# Side-chain replacements in a nanobody designed against 8-oxo-dGTP diphosphatase

The target is 8-oxo-dGTP diphosphatase: MVLVVAAALYDQQGRVLLAQRPEGKSMAGLWEFPGGKVEAGETPEQALVRELEEELGIRVDENSLKPITFASFGYPDFHLLMPLFGCECWEGDLHPREGQSFAWVSPQDLHTYPAPAADIPLFDVLSGKTSDSE

The starting nanobody, numbered sequentially along the chain, is: EVQLVESGGGVVQPGGSLRLSCAASGFTIRDYEMYWYRQAAGIERELIASIDIRGYRWYVDSVKGRFTISRDNSENTMYLQMNSLRAEDTGLYYCAAAIAVLSNTDFNKEYWGQGTLVTVSS

Structure prediction before any mutation:
Amino acid sequence: MVLVVAAALYDQQGRVLLAQRPEGKSMAGLWEFPGGKVEAGETPEQALVRELEEELGIRVDENSLKPITFASFGYPDFHLLMPLFGCECWEGDLHPREGQSFAWVSPQDLHTYPAPAADIPLFDVLSGKTSDSE
Amino acid sequence: EVQLVESGGGVVQPGGSLRLSCAASGFTIRDYEMYWYRQAAGIERELIASIDIRGYRWYVDSVKGRFTISRDNSENTMYLQMNSLRAEDTGLYYCAAAIAVLSNTDFNKEYWGQGTLVTVSS
């Protein structure tokens, strides 16, 4: 079992931040929610606060994180559990610290972005659409 | 001993069609997300199409309606059907198989082919 946390950061218009994997990273061009692995001794919320600062340079009160949903997805060698937390406020200037590009995406447009298979169920929940609508 | 081998590239006139194949050995594509990238001279490699294990497909806007990605798990092969080809589709086409979990984790895995050349010219 692998536990990876992700954040839906909302702007004032209700758009959600996606980050694009840059050239040089595995499967460059895919879009994903910011987040990362929960390390030993961390709660999921603590891990997400750490990852948001490392990736985006923002500080988030862990008590302001709101659970939304989770993805549960099987791979050949491991099973992924990926909780998605909502985040509407933060301190600091949000900026890419790992070479990623950003997009603020209306939830109904999420499926137009290429993403890892495990993210598609998260898009379904946030958008209210199914991935099979086409 | 994992290998992806693309085939089906060649020279074709504008408006023509080609079918690219990506044959896998050393692993079973059923369990992997499959991708096509292309690279034109002097440009970074571009993701153009994907298909996941559930059959969910994505295409970049410039190829939507013209290109179709598919997989045949029994033949361990992925395909790209390219119709209505244009000069700007010229490039080296790569297939890839991946497990993609947030880019900053150790759980990402990828295999790449060597590429097959597609030239669209009159």
């Amino acid at each position: 079992m692998v536990l990876v946390v992700a954040a839906a950061l909302y702007d004032q218009q209700g758009r959600v931040l996606l980050a694009q994997r840059p050239e040089g990273k595995s499967m460059a061009g895919l879009w994903e929610f910011p987040g990362g692995k929960v390390e030993a001794g961390e709660t999921p919320e603590q891990a997400l606060v750490r990852e948001l600062e490392e990736e985006l340079g923002i500080r988030v009160d862990e008590n302001s994180l709101k659970p939304i949903t989770f993805a549960s997805f099987g791979y050949p060698d491991f099973h992924l559990l990926m909780p998605l937390f909502g985040c509407e406020c933060w301190e600091g200037d949000l900026h890419p610290r790992e070479g990623q590009s950003f997009a603020w995406v209306s939830p109904q447009d999420l499926h137009t972005y290429p993403a890892p298979a495990a993210d598609i169920p998260l898009f379904d929940v946030l958008s209210g659409k199914t991935s099979d609508s086409e | 001993e994992v290998q992806l081998v693309e085939s089906g590239g060649g020279v074709v006139q504008p408006g023509g069609s080609l079918r690219l194949s990506c044959a896998a050995s050393g692993f079973t594509i059923r369990d992997y997300e499959m991708y096509w990238y292309r690279q034109a001279a002097g440009i970074e490699r571009e993701l153009i199409a994907s298909i996941d294990i559930r059959g969910y497909r994505w295409y970049v806007d410039s190829v939507k309606g013209r290109f179709t990605i598919s997989r045949d798990n029994s033949e361990n092969t992925m395909y790209l059907q390219m119709n209505s080809l244009r000069a700007e589709d010229t490039g080296l086409y790569y297939c890839a198989a991946a497990i993609a979990v947030l880019s900053n984790t150790d759980f990402n895995k990828e295999y790449w082919g060597q590429g097959t050349l597609v030239t669209v010219s009159s």

All structures and outcomes here come from computation, and none has been measured in the lab.

## 1. Y56E and E110D

With Y56E in CDR2 and E110D in CDR3, predicted binding is weaker than at the start. Binder Y56 hydrogen-bonds to the backbone of target H111 and lies against H111, I120 and S131, whereas glutamate finds no lasting partner. The shorter D110 still touches target M27 but loses the bond to its backbone and the contact with S26. Either loss could matter, and the starting design remains the incumbent.

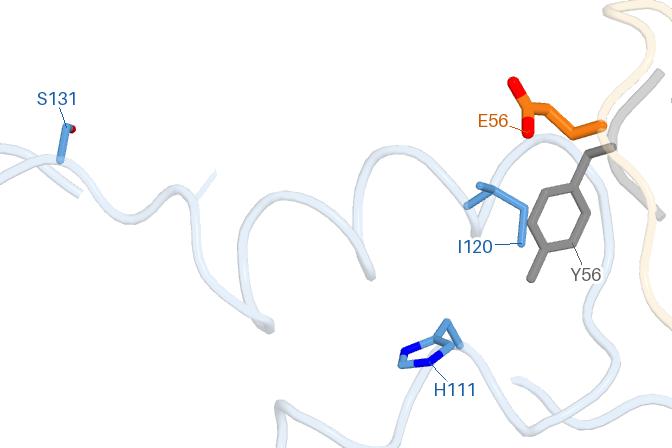
Y56E beside target H111, I120 and S131, with the old side chain gray, the new one orange and target residues blue. The close-ups each come from a single predicted structure, whose polar contacts are dashed; the discussion ignores those that don't recur across predictions.

## 2. D52N and N108Q

Combining D52N in CDR2 with N108Q in CDR3 gives a better predicted binder, which becomes the incumbent. Binder N52 rests on target A117 as aspartate does, and Q108 keeps the hydrogen bond to target R21. Nearby, binder L102 trades target M82 for G36. Removing a charge beside a nonpolar alanine may help, but these small contact changes offer no clear explanation.

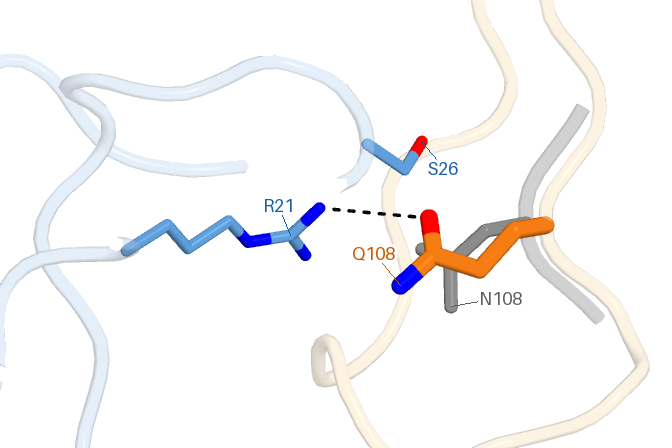
N108Q with target R21 and S26.

## 3. I53P and F107L

Predicted binding is stronger with I53P in CDR2 and F107L in CDR3, and both are carried forward. Proline keeps the contact with target F73, while leucine retains target V2, K37 and F78 but gives up V4.

The gains appear next door. Binder R54 bonds to the backbone of target S72, and target K37 gains a contact with binder T105 and a salt bridge with binder D106. A stiffer CDR2 or a smaller residue at 107 may let these neighbors settle.

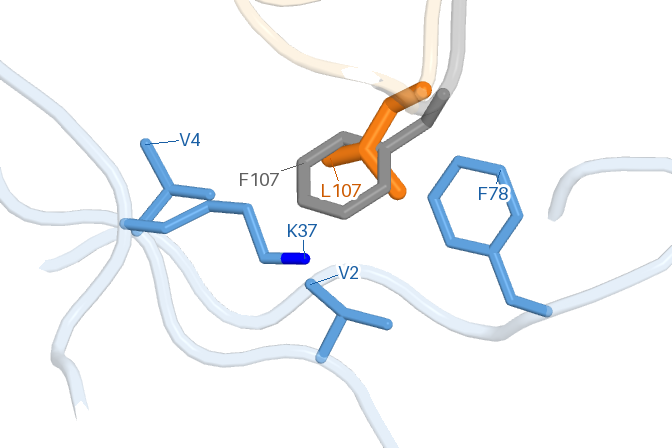
F107L among target V2, V4, K37 and F78.

## 4. E33D and D106R

The variant with E33D in CDR1 and D106R in CDR3 is a much poorer predicted binder and is dropped. Binder D33 still bonds to the backbone of target A117 but, being one methylene shorter, no longer reaches Y75 or P116. Reversing the charge at 106 removes the salt bridge to target K37. Binder P53 and R54 also lose their respective contacts with target F73 and S72.

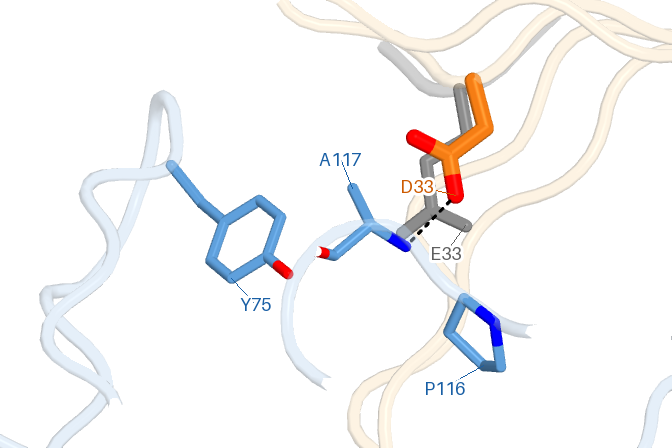
E33D with target Y75, P116 and A117.

## 5. E33Y and N104Q

Pairing E33Y with the CDR3 replacement N104Q makes predicted binding far weaker, so the incumbent stays. The tyrosine bonds to the backbone of target Y113 instead of A117 and spreads over P114, A115, P116 and I120. Binder Q104 gains a hydrogen bond to target E98. However, the nanobody shifts, and its D31 and Y32 leave target P76. The bulky ring may win its contacts at the expense of the overall fit.

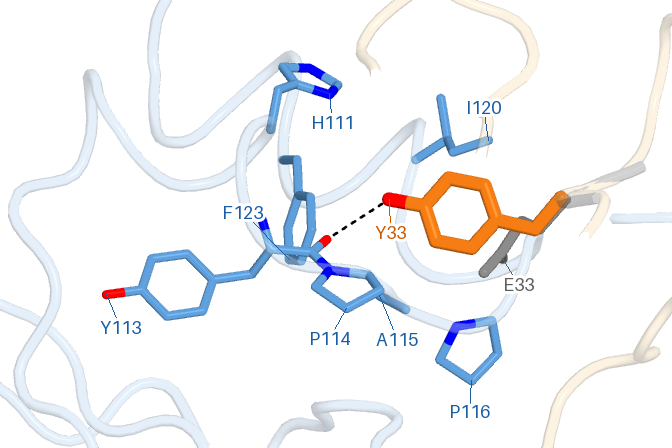
E33Y near target Y113, P114, A115, P116 and I120, with the old binder superposed on the new pose.

## 6. Y56W and A98W

Y56W in CDR2 and A98W in CDR3 yield a much poorer predicted binder, and neither is kept. Binder W56 touches target P114 and I120 but lacks tyrosine's bond to the H111 backbone. W98 meets target M27 as alanine does, yet binder Y35 and Y37 both lose that methionine. This suggests that a large residue at 98 crowds its neighbors away from M27.

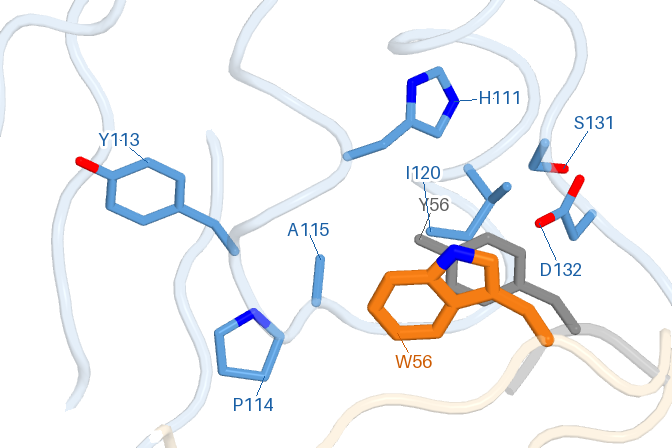
Y56W with target residues including H111, P114, I120 and S131.

## 7. Y35F and N52S

Y35F in CDR1 plus N52S in CDR2 weakens predicted binding, leaving the incumbent in place. Phenylalanine preserves the contacts with target M27 and L30, while serine only grazes target A117, which asparagine sits against. The looser fit at 52 is the visible change, although the missing hydroxyl at 35 could also carry a cost.

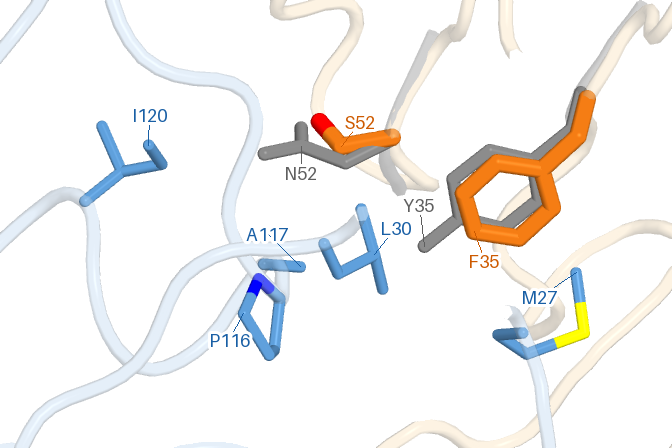
Y35F and N52S with target M27, L30, P116, A117 and I120.

## 8. D31E and Q108N

Predicted binding is essentially unchanged by D31E in CDR1 and Q108N in CDR3, so the incumbent stands. Either acid at binder position 31 leans on target P76, and either amide at 108 hydrogen-bonds to target R21. N108 gives up target S26, and binder L102 gives up target G36, with no evident net penalty.

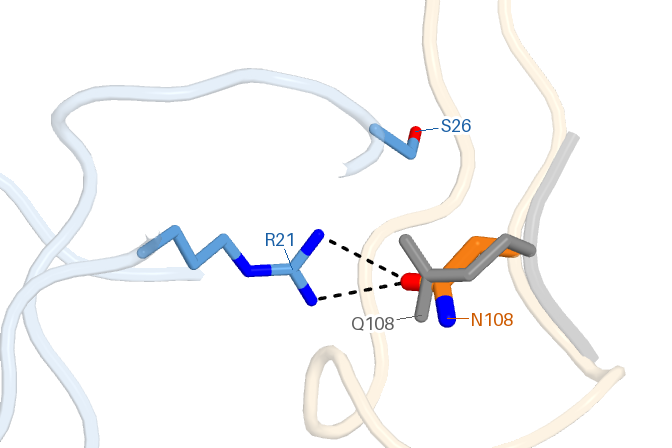
Q108N beside target R21 and S26.

## 9. Y56W and K109Y

Y56W together with K109Y in CDR3 produces a far poorer predicted binder, which is set aside. The tryptophan touches target H111, T112, K129, S131 and D132 but again makes no bond to the H111 backbone. Binder Y109 exchanges lysine's salt bridge to target D77 for contact with F78. The nanobody moves, taking its D31 and Y32 off target P76. Added aromatic surface seems a poor substitute for these polar pairings.

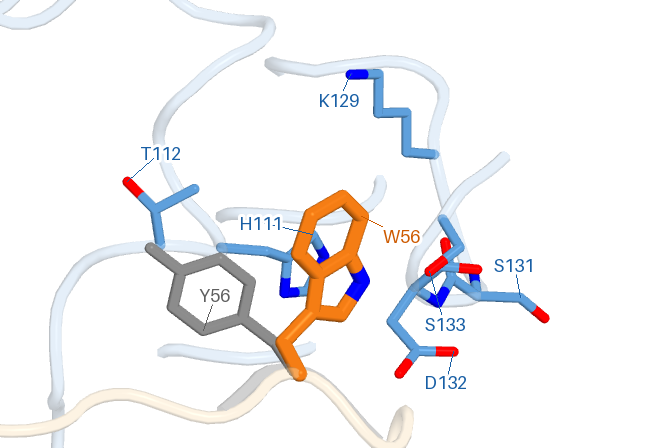
Y56W near target H111, T112, K129, S131 and D132, with the old binder overlaid on the new pose.

## 10. Y35V and E110I

With Y35V and E110I, predicted binding is much weaker, and the variant is discarded. Binder Y35 covers target M27 and L30, whereas the short valine scarcely reaches L30. I110 keeps target M27 but loses S26. The binding orientation changes, and binder E33 loses target P116 and its bond to the A117 backbone. Both replacements border target M27, so the fit there may help position the whole nanobody.

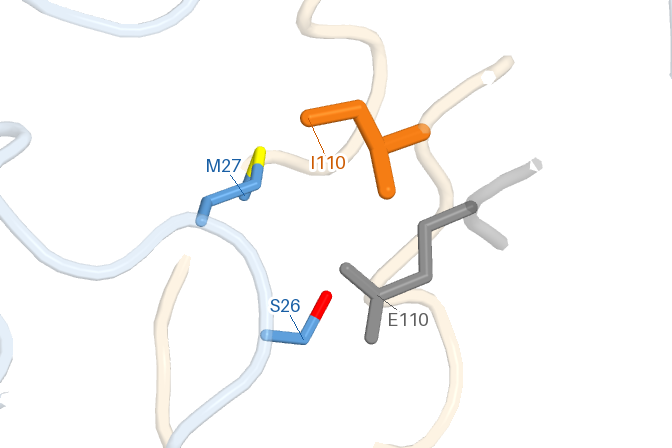
E110I with target S26 and M27.

## 11. S103L and Q108N

The CDR3 pair S103L and Q108N makes a better predicted binder and becomes the incumbent. Leucine cannot form serine's side-chain hydrogen bond to target E32, but it keeps the bond made through its own backbone, stays against target R21 and adds K25. It plausibly lies along the aliphatic stems of those basic residues.

N108, the starting residue, retains the bond to target R21. Because Q108N is also part of the neutral variant 8, leucine is the likelier contributor, though it is never tested alone.

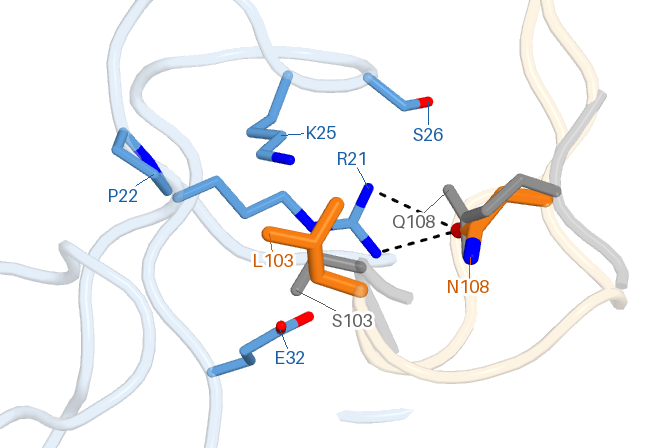
S103L and Q108N with target R21, P22, K25, S26 and E32.

## 12. A100S and L102N

A100S and L102N, both in CDR3, leave predicted binding about level and are not adopted. Serine touches target P116 just as alanine does. N102 gives up leucine's contacts with target V4 and E32 but hydrogen-bonds to the backbones of F33 and G35. Meanwhile, binder N104 loses its bonds to target G35 and E51, so gains and losses may cancel.

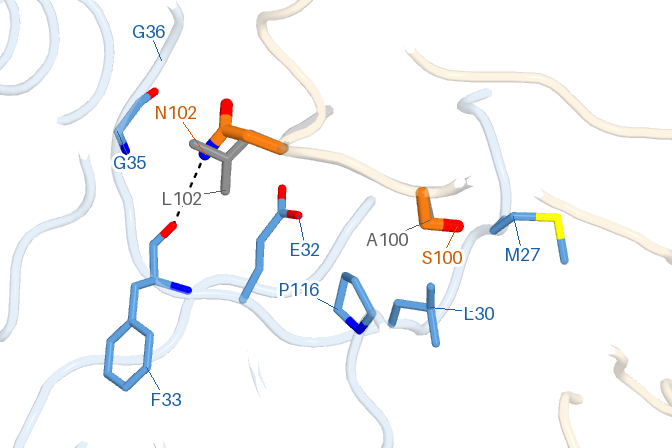
L102N and A100S with target residues including E32, F33, G35 and P116.

## 13. R57Y and K109R

The variant carrying R57Y in CDR2 and K109R in CDR3 is a comparable predicted binder, and the incumbent is retained. Tyrosine replaces the salt bridge to target E134 with packing along D132, S133 and E134, at the target's C-terminus. Binder R109 preserves the salt bridge to target D77, suggesting that either positive side chain serves there.

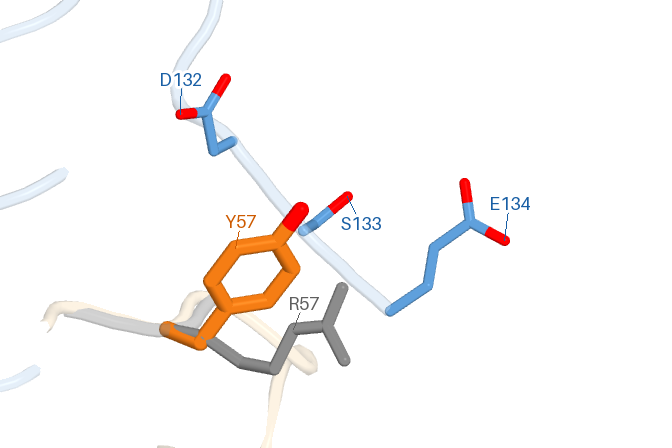
R57Y alongside target D132, S133 and E134.

## 14. R57D and A98L

Predicted binding is far weaker with R57D and A98L, so neither goes forward. Aspartate at 57 cannot pair with the similarly charged target E134 and has no stable contact. L98 touches target M27, but binder Y35 and Y37 lose it, just as with tryptophan at 98. The repeated pattern supports crowding as an explanation, although each variant also loses a CDR2 interaction.

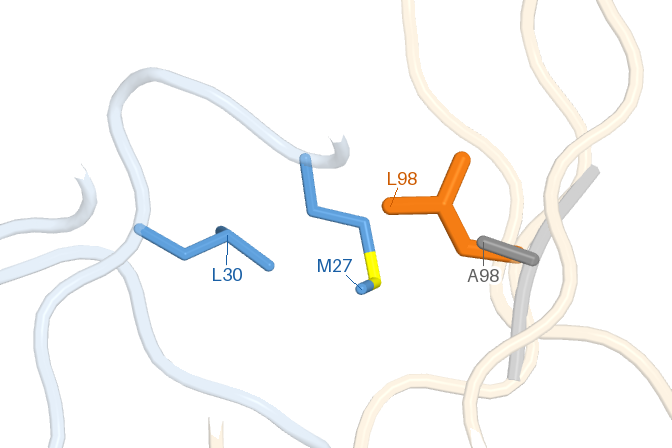
A98L with target M27 and L30.

## 15. Y35M and A100E

Y35M with A100E is a much poorer predicted binder, and the incumbent holds. Methionine maintains the contacts with target M27 and L30. Where binder A100 simply rests on target P116, glutamate extends to form a salt bridge with R21 but also comes close to the negative target E32. Repulsion and the cost of burying a charge may outweigh that bridge, and losing the ring at 35 may add to the penalty.

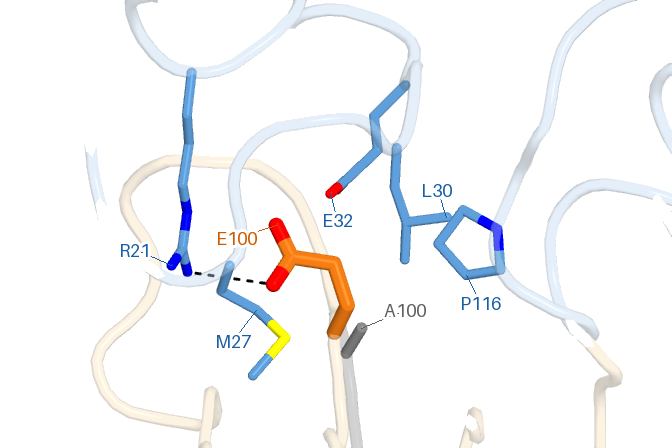
A100E among target R21, M27, L30, E32 and P116.

## 16. E33D and T105S

Trimming side chains through E33D in CDR1 and T105S in CDR3 gives weaker predicted binding, and the variant is not kept. D33 again holds target A117 while losing P116. Without threonine's methyl group, S105 only brushes target K37. Binder N104 also loses its hydrogen bonds to target G35 and E51, so even conservative replacements can disturb other positions.

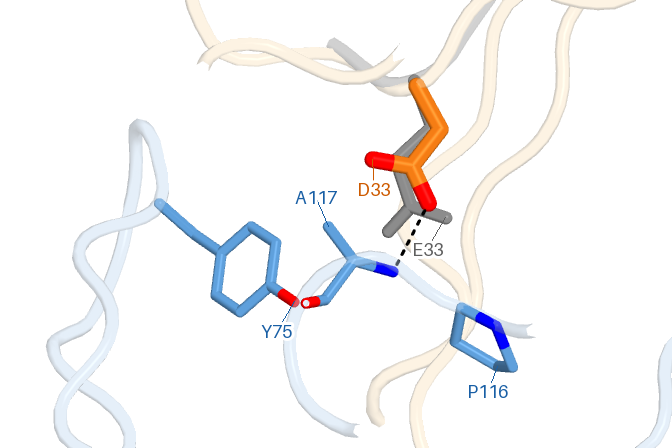
E33D next to target Y75, P116 and A117.

## 17. L103G and N104D

The adjacent CDR3 replacements L103G and N104D make a poorer predicted binder and are dropped. Glycine gives up leucine's packing against target R21 and K25, along with the backbone-mediated bond to E32. D104 forms a salt bridge with target K25 but abandons asparagine's bonds to G35, E51 and E55. That fits the chemistry, since an amide can donate hydrogen bonds to glutamates, whereas a carboxylate repels them.

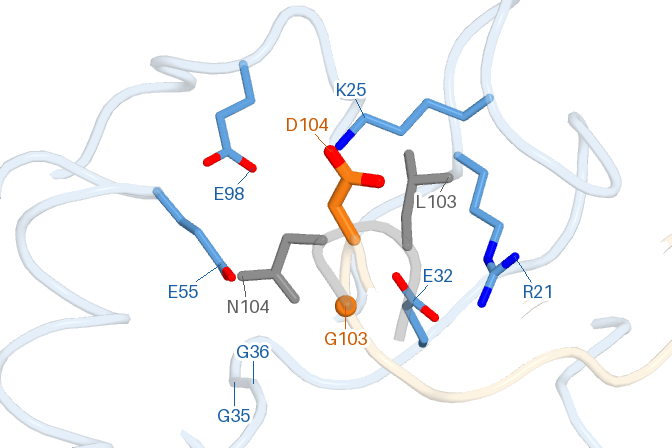
L103G and N104D with target residues including R21, K25, E32, G35 and E55.

## 18. L103D and E110D

With L103D and E110D, predicted binding is much weaker, and the incumbent is unchanged. D103 forms salt bridges with target R21 and K25 but sits near the like charge of target E98. D110 hydrogen-bonds to target S26 and stays on M27. Despite these pairings, the nanobody repositions, pulling its D31 and Y32 from target P76 and its E33 from target P116. Those losses may outweigh the local gains.

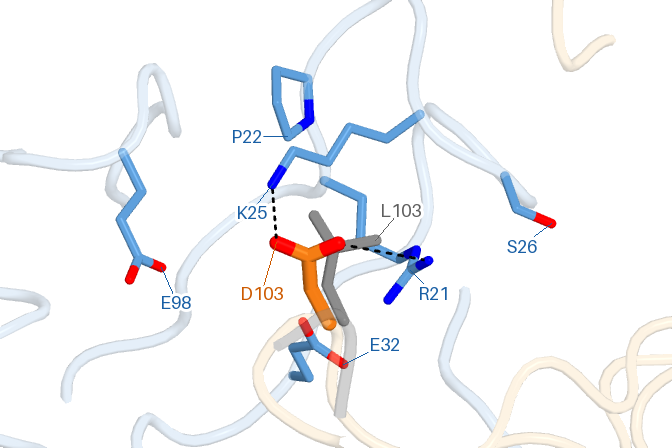
L103D with target R21, P22, K25, S26, E32 and E98.

## What the predictions favor for this target

The best design overall is variant 11, a far better predicted binder than the start, carrying D52N, I53P, S103L and F107L: EVQLVESGGGVVQPGGSLRLSCAASGFTIRDYEMYWYRQAAGIERELIASINPRGYRWYVDSVKGRFTISRDNSENTMYLQMNSLRAEDTGLYYCAAAIAVLLNTDLNKEYWGQGTLVTVSS

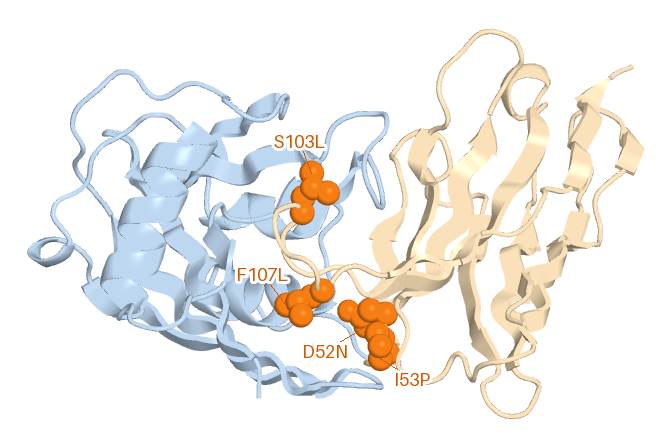
The whole final complex, with the target pale blue, the binder pale orange and side chains that differ from the start as orange spheres.

Its interface is predicted with confidence, but replacements come in pairs, so preferences at single positions are inferences.

In CDR3, the predictions favor aliphatic side chains: I99 and V101 around target Y75, L103 against target R21 and K25, and L107 against target V2, K37 and F78. Polar partners complete the loop, with amides at 104 for target E51 and E55 and at 108 for target R21, an acid at 106 for target K37, and a positive residue at 109 for target D77.

Target M27 is best enclosed by binder Y35, Y37, E110 and W112, with a small alanine at 98. Along target H111 to I120, the models favor binder E33 for its reach, a neutral N52, and Y56 and W58 for combining ring packing with bonds to the target backbone. Binder P53 suits target F73.

Binder positions 31, 57 and 102 appear to allow some variation. The predictions argue against bulk at 98, a shorter or aromatic residue at 33, replacing Y35, Y56 or E110, and acids at 57, 100, 103 or 104. Target R21 and K25 have acidic neighbors, and every variant that gains a salt bridge to either is a poorer predicted binder.